Student: The target is a core-binding (CB) domain-containing protein from an Anaerolineae bacterium: MSDLVKLGLYELVWNHPPLPDGELLAKVASPHARRTYQQAIKRFYGCIERDPWLVTPPAIEDYKATLLYAYAPAVVAVHLQVIRALYDEAVQRGLLPSNPAAKTSLPALSPERGVRLPPRALAAERAAHLPRHTHAGRRERALSLIALHTALSDEEVNALRVGDFLAEEGQGVLYVRRAEGRPPVRVVLPDEAKAALDAYLQERAVTDESPLFSSSPSWSQTAPPAPATDGRA

The starting design is an 80-residue minibinder: MSSSKSSEEEMLELALGLLAYLAAEAGDGDDDDVRMVLSFFFDNASEKQREKVYKELREYFKKNGNDELLELLDEFYFRR

Co-folded model of the target and the binder:
């Protein structure tokens, strides 16, 4: 909760009543689930920098991106579902005409999806806060530093192979393949990005022809494929 | 495109993401985050989804010898 909510000043500052937290929480069947809802709502209020009654779909997208810097996609999915339920409660009660979180998709959880770069604006915070001791954290940290320091697209990063990442004169270099017939573009990486890629690759059994980034976490071999991936744009 | 996934489809995707999360963070993840995801899923899923996901996760952890996660999975499944 923000300091303004804790001090009971929320309505005076925003000139609106609070969202129907209490009504939502009363519908939650178990005390454990209720604590989960409370925690997710508290984090939402602490992170948004505007009146919750005036939150828009782009603001929810920004919140999703912010959460993905600190938390695994499954945790983010729980947070977004709680926030969607909160605004659904407001809509059901006639307090809002529409739910600003209704169309925000949950983060990609399927291991068969391609690599997606984080938004450049948020990449520095992701790189600083991601765990460095897990495979997923090393992967996502390397992706964040690429997003921060290069202009590469998702498609270009998905096309990179391990052999495209080289050390030249002590500097990390990516050779990025372009459209047919064009020579690769040479992209020099700062030391931090090189170190992150080295740490990510250190634990992998790869060849020069292996994709630089795996398309999914290491668990993809233990789950059946998602029923359909044709729902992607 | 206003693709509206059913709540069942969203819960199935969450269940697969739960499996990925637990497999990646087994024993070393933030205990509060693991408990949050398990609690949310098993308290909000349908009985059909609960049973299907429980069977799949239990078999996976049993195959991999992860007794700690088996015990945690049983805690959240059976406390309802």
């Amino acid at each position: 909760m923000s300091d303004l909510v804790k001090l009971g000043l929320y309505e005076l500052v925003w000139n609106h009543p609070p969202l129907p937290d209490g009504e939502l929480l009363a519908k939650v069947a178990s005390p454990h689930a209720r604590r989960t809802y409370q925690q997710a709502i508290k984090r939402f209020y602490g992170c948004i920098e505007r009146d919750p009654w005036l939150v828009t779909p782009p603001a929810i997208e920004d919140y999703k991106a912010t959460l993905l810097y600190a938390y695994a996609p499954a945790v983010v999915a729980v947070h977004l579902q709680v926030i969607r339920a909160l605004y659904d409660e407001a809509v059901q009660r006639g307090l809002l005409p529409s739910n600003p979180a209704a169309k925000t998709s949950l983060p990609a959880l399927s291991p068969e999806r391609g690599v997606r770069l984080p938004p450049r604006a948020l990449a520095a915070e992701r790189a600083a806060h991601l765990p460095r001791h897990t495979h997923a954290g090393r992967r996502e940290r390397a992706l964040s530093l690429i997003a921060l320091h290069t202009a590469l697209s998702d498609e270009e990063v998905n096309a990179l192979r391990v052999g495209d990442f080289l050390a030249e004169e002590g500097q990390g270099v990516l050779y990025v393949r372009r459209a047919e017939g064009r020579p690769p573009v040479r992209v020099v990486l700062p030391d931090e990005a090189k170190a992150a890629l080295d740490a990510y690759l250190q634990e992998r059994a790869v060849t020069d022809e292996s994709p630089l980034f795996s398309s999914s976490p290491s668990w993809s071999q233990t789950a059946p494929p998602a029923p359909a991936t044709d729902g992607r744009a | 495109m206003s693709s509206s996934k059913s709540s069942e489809e969203e819960m199935l995707e969450l269940a697969l993401g739960l499996l990925a999360y637990l497999a990646a963070e087994a024993g070393d993840g933030d205990d509060d985050d693991v408990r949050m995801v398990l609690s949310f899923f098993f308290d909000n899923a349908s009985e059909k989804q609960r049973e299907k996901v429980y069977k799949e996760l239990r078999e996976y952890f049993k195959k991999n010898g992860n007794d700690e996660l088996l015990e945690l999975l049983d805690e959240f499944y059976f406390r309802r």

What is the site like?

Tutor: Target helices supply hydrophobic Val75, Val78 and Val82, alongside His32, Thr36, Tyr37, Gln81 and Arg84. A target loop runs from Val28 to Ser30. Every structure and binding effect here is predicted, not measured. The starting binder has no reliable placement, so its contacts are unknown. Each variant builds on the best design so far, the parent sequence.

Student: Take binder leucine 16 to isoleucine and glycine 17 to alanine in helix 1, aspartate 28 to glutamate in a loop, and asparagine 44 to arginine in helix 2. Claim: this variant binds better than the parent sequence. Agree or disagree?

Tutor: Disagree; it is predicted to bind worse. Its placement remains uncertain, so contacts cannot say why.

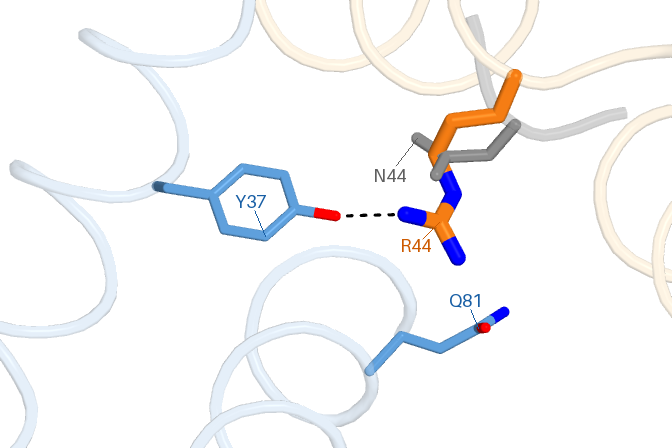
Asparagine 44 to arginine with target Tyr37 and Gln81, showing the old side chain in gray, the new in orange and target residues in blue. The close-ups each come from a single predicted structure, whose polar contacts are dashed; the text follows the consensus of the predictions, so the two can differ.

Student: Do leucine 16 to lysine in helix 1 and methionine 36 to phenylalanine in helix 2 improve complementarity?

Tutor: No, predicted binding worsens. The added charge and aromatic ring bring no dependable interface.

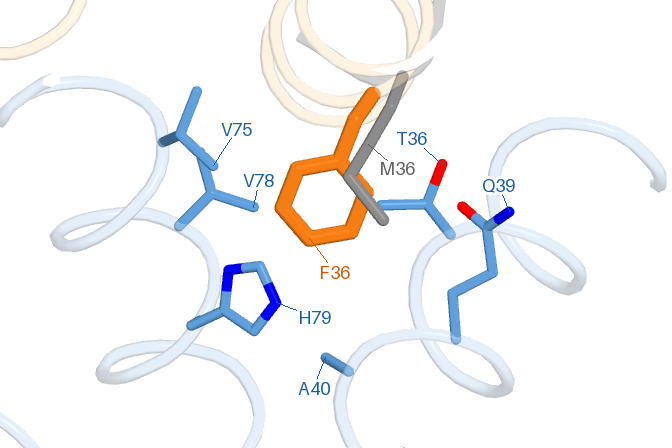
Methionine 36 to phenylalanine, with target Thr36, Gln39, Val78 and His79.

Student: Should lysine 5 to phenylalanine in the opening loop and aspartate 31 to phenylalanine in helix 2 go into affinity maturation?

Tutor: No; they seem to undermine modelled binding. Trading these charges for hydrophobic rings still leaves the binder unplaced.

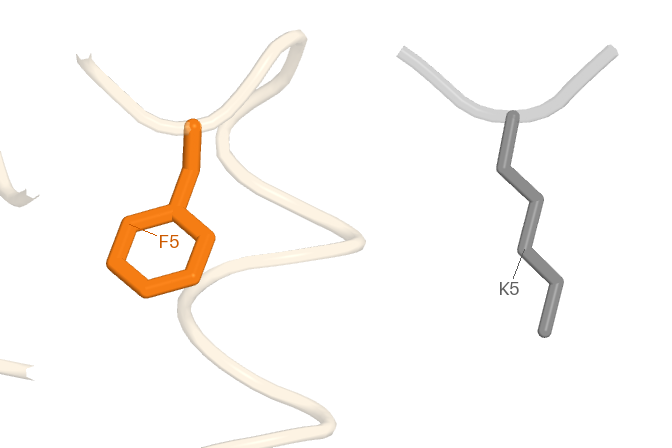
Lysine 5 to phenylalanine, with the parent overlaid on the variant's pose and no target residue nearby.

Student: Rate leucine 16 to alanine with glycine 17 to aspartate, both in helix 1, as positive, negative or null for affinity.

Tutor: Negative, the prediction suggests, with no trustworthy contacts to explain it.

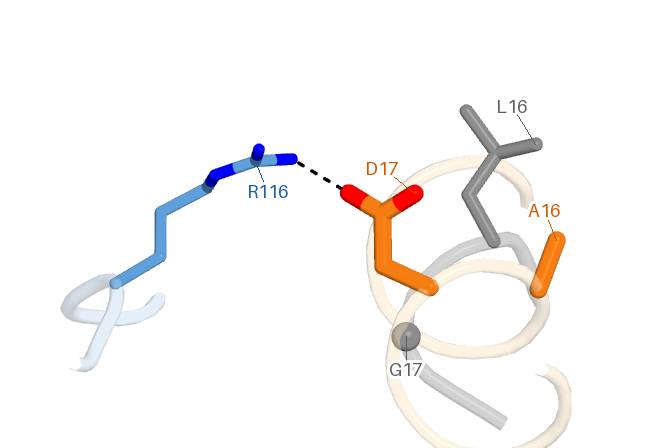
Leucine 16 to alanine and glycine 17 to aspartate, overlaid in the variant's pose with target Arg116.

Student: Claim: glutamate 10 to lysine with glutamate 13 to methionine, in helix 1, makes a better binder. Do you agree?

Tutor: I disagree; computed binding is worse. The helix becomes less acidic, but what it faces is unresolved.

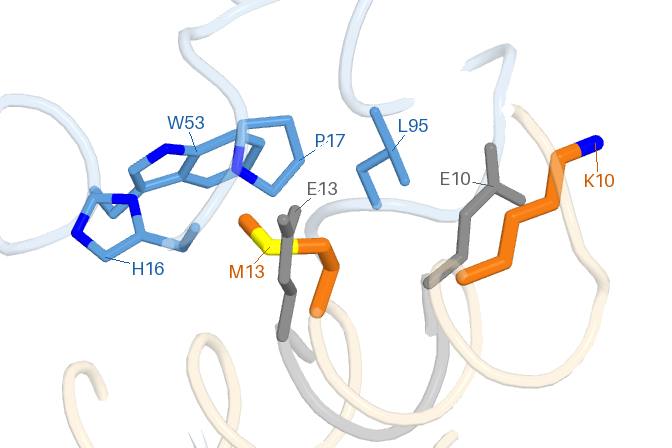
Glutamate 10 to lysine and glutamate 13 to methionine, overlaid in the variant's pose with target His16, Pro17, Trp53 and Leu95.

Student: Do aspartate 33 to tyrosine in helix 2 and tyrosine 60 to serine in helix 3 improve the fit?

Tutor: No, binding is expected to weaken. Neither position gains a partner that can be trusted.

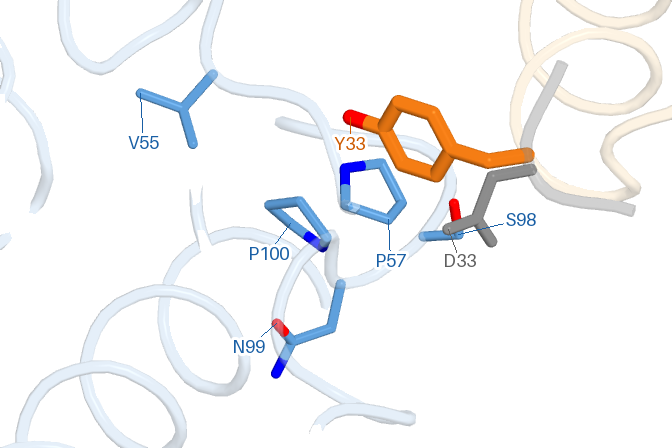
Aspartate 33 to tyrosine, overlaid in the variant's pose with target Val55, Pro57 and Pro100.

Student: Consider serine 2 to threonine in the opening loop, leucine 14 to valine and tyrosine 21 to arginine in helix 1, and phenylalanine 40 to tyrosine in helix 2. Should they go forward?

Tutor: No; together they lower predicted binding. Without a settled interface, the cause is unclear.

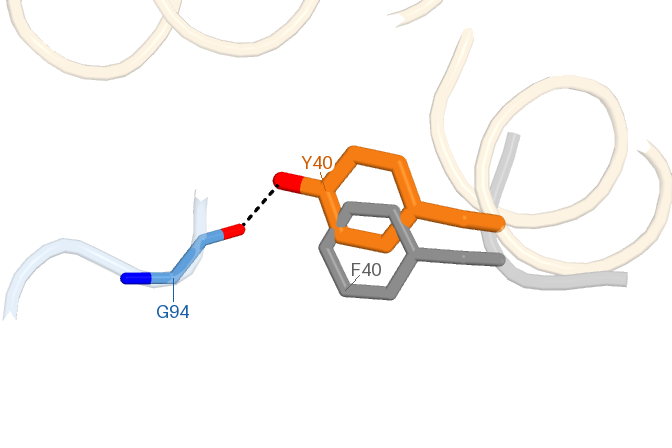
Phenylalanine 40 to tyrosine, overlaid in the variant's pose with target Gly94.

Student: Rate this set for affinity: lysine 5 to asparagine and arginine 79 to methionine in loops, leucine 19 to lysine in helix 1, and aspartate 43 to lysine in helix 2.

Tutor: Most likely negative, as modelled. Where the binder sits is still in doubt.

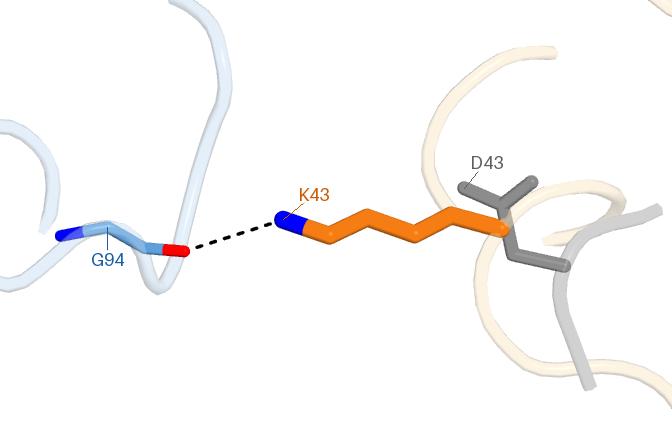
Aspartate 43 to lysine, overlaid in the variant's pose with target Gly94.

Student: Take serine 2 to tryptophan in the opening loop, glycine 17 and alanine 20 both to isoleucine in helix 1, and tyrosine 60 to serine in helix 3. Would you agree that this beats the parent sequence?

Tutor: I would not; it is predicted to bind worse. The extra hydrophobic bulk finds no convincing place on the target.

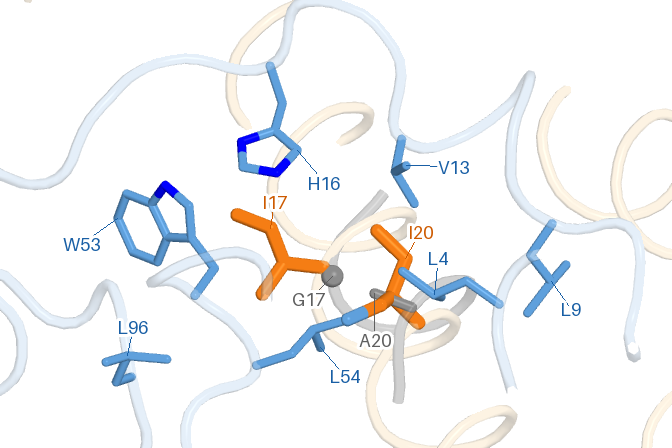
Glycine 17 and alanine 20 to isoleucine, overlaid in the variant's pose with target Leu9, Val13, Trp53 and Leu54.

Student: Within helix 1, do glutamate 13 to methionine, leucine 16 to valine, alanine 20 to lysine and glutamate 25 to asparagine improve complementarity?

Tutor: No, computed binding declines, and the arrangement is too uncertain to interpret.

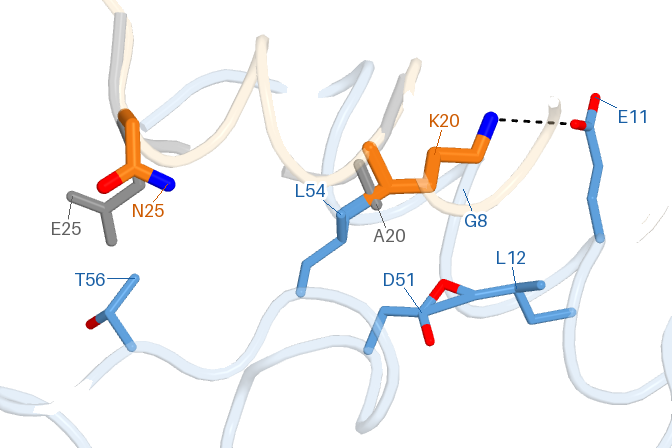
Alanine 20 to lysine and glutamate 25 to asparagine, overlaid in the variant's pose with target Glu11, Leu12, Asp51 and Leu54.

Student: Should maturation include leucine 16 to proline in helix 1, phenylalanine 40 to leucine and asparagine 44 to lysine in helix 2, and arginine 80 to glutamine in the tail?

Tutor: No; they appear to reduce predicted binding. Proline can disrupt a helix, though no reliable complex supports that explanation here.

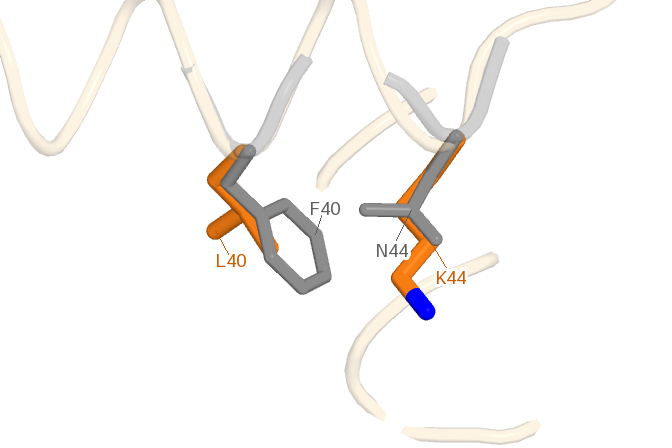
Phenylalanine 40 to leucine and asparagine 44 to lysine, overlaid in the variant's pose with no target residue nearby.

Student: Rate arginine 35 to lysine with aspartate 43 to glutamate, both in helix 2, for affinity.

Tutor: Positive, with a large predicted gain, so this becomes the parent sequence. The binder now has a defined position. Its Glu43 rests against target Val28, Ala29 and Ala33 and hydrogen-bonds to the backbone of Ala29 and Ser30. Its Lys35 only grazes target Thr36.

Both replacements preserve charge, so geometry probably matters. Glutamate is one carbon longer than aspartate and may let the carboxylate reach the loop's backbone NH groups. That is an inference, since neither replacement appears alone.

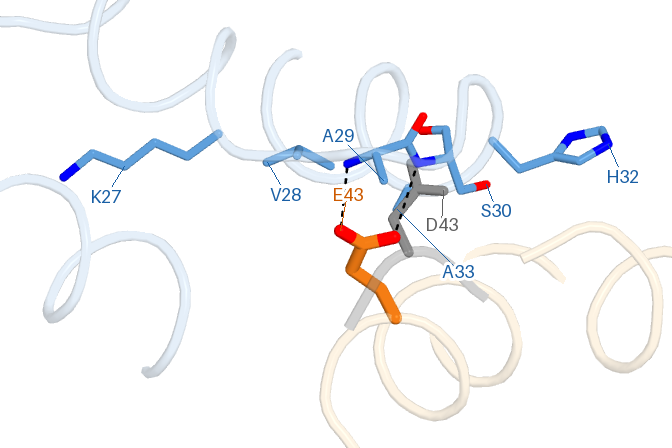
Aspartate 43 to glutamate, with target Val28, Ala29, Ser30 and Ala33.

Student: Take glutamate 10 to asparagine in helix 1 and phenylalanine 40 to leucine in helix 2. In the parent sequence, Glu10 forms a salt bridge with target Arg84 and touches Leu106, while Phe40 nestles among target Tyr37, Val78, Gln81 and Val82. Claim: the variant binds better. Agree or disagree?

Tutor: Disagree; predicted binding is far worse, and the defined placement disappears. Neutral asparagine cannot form the salt bridge, and leucine probably fills less of the space that the ring occupies. Either loss could be responsible.

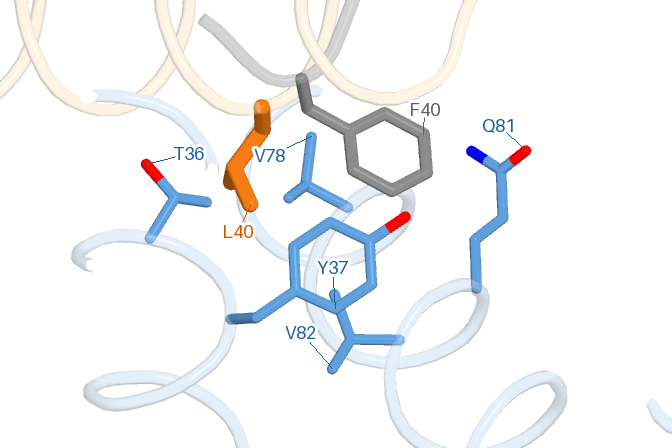
Phenylalanine 40 to leucine, overlaid in the parent's pose with target Tyr37, Val78, Gln81 and Val82.

Student: Do glutamate 10 to glutamine and aspartate 33 to proline improve complementarity? Binder Glu10 pairs with target Arg84, and binder Asp33, in helix 2, lies against target Val75.

Tutor: No, modelled binding worsens greatly, again without a dependable placement. Glutamine keeps glutamate's length but lacks its charge, and proline may distort helix 2. Both variants that neutralize Glu10 fare badly, which suggests that the salt bridge matters, but each carries another plausible cause.

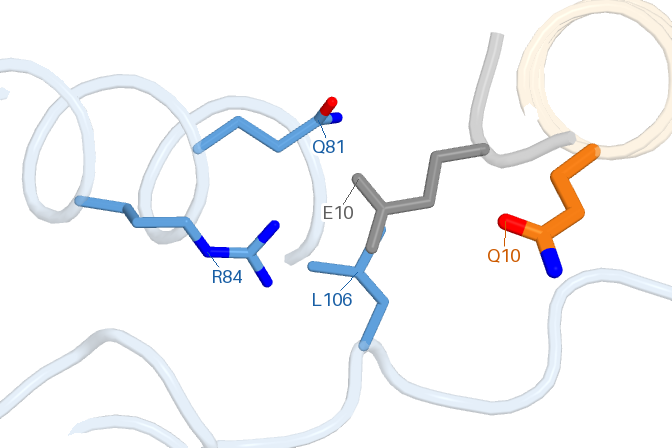
Glutamate 10 to glutamine, overlaid in the parent's pose with target Gln81, Arg84 and Leu106.

Student: Consider serine 6 to histidine in the opening loop, leucine 16 to aspartate in helix 1, and leucine 70 and phenylalanine 76 both to isoleucine in helix 4. Binder Ser6 and Leu70 have no lasting target contact, Leu16 brushes target Leu109, and Phe76 leans on target His32. Should these go into maturation?

Tutor: Yes; they seem to boost predicted binding, and all are kept. The binder shifts on the target. Its His6 touches and hydrogen-bonds to target Gln81, Ile76 keeps the contact with target His32, and Asp16 and Ile70 have no consistent target partner. Histidine's ring can donate or accept a hydrogen bond, which suits glutamine's amide and may contribute. Its effect cannot be separated from the other replacements or the shift.

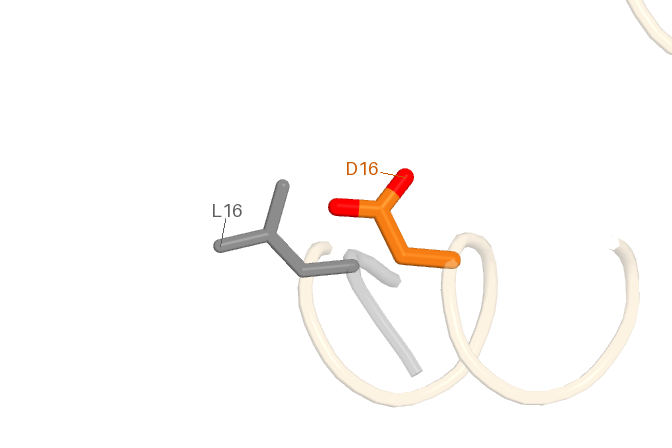
Leucine 16 to aspartate, with no target residue close enough to show.

Student: Which design is best overall?

Tutor: That one, predicted to bind far better than the start, with a confidently modelled interface. It carries His6, Asp16, Lys35, Glu43, Ile70 and Ile76: MSSSKHSEEEMLELADGLLAYLAAEAGDGDDDDVKMVLSFFFENASEKQREKVYKELREYFKKNGNDELIELLDEIYFRR

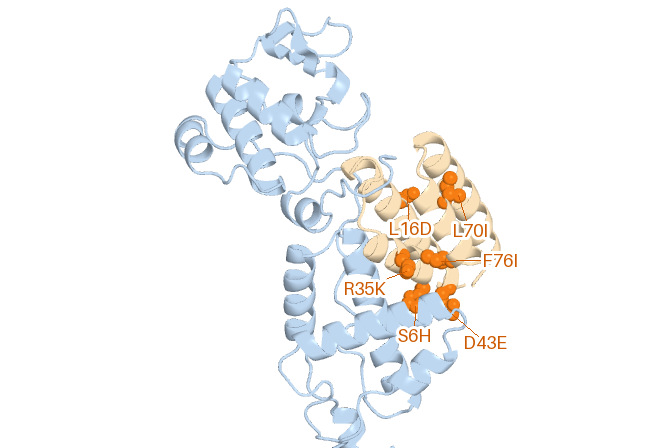
The final complex, with the target pale blue, the binder pale orange and side chains that differ from the start as orange spheres.

Student: What does this target want from a binder?

Tutor: The predictions favor a hydrophobic center with polar contacts around it. Binder Leu14, Met36, Val37 and aromatic Phe40 gather around target Val78. Beyond them, the predictions favor a long acidic side chain at binder position 43 for the backbone of target Ala29 and Ser30, a negative charge at position 10 for target Arg84, and possibly a hydrogen-bonding ring at position 6 for target Gln81. Binder Ser39, Asn44 and Glu75 add hydrogen bonds to target Thr36, Tyr37 and His32, respectively.

They argue against neutralizing binder Glu10, shrinking Phe40 or putting proline into the contacting helices, although each warning rests on replacements made in combination.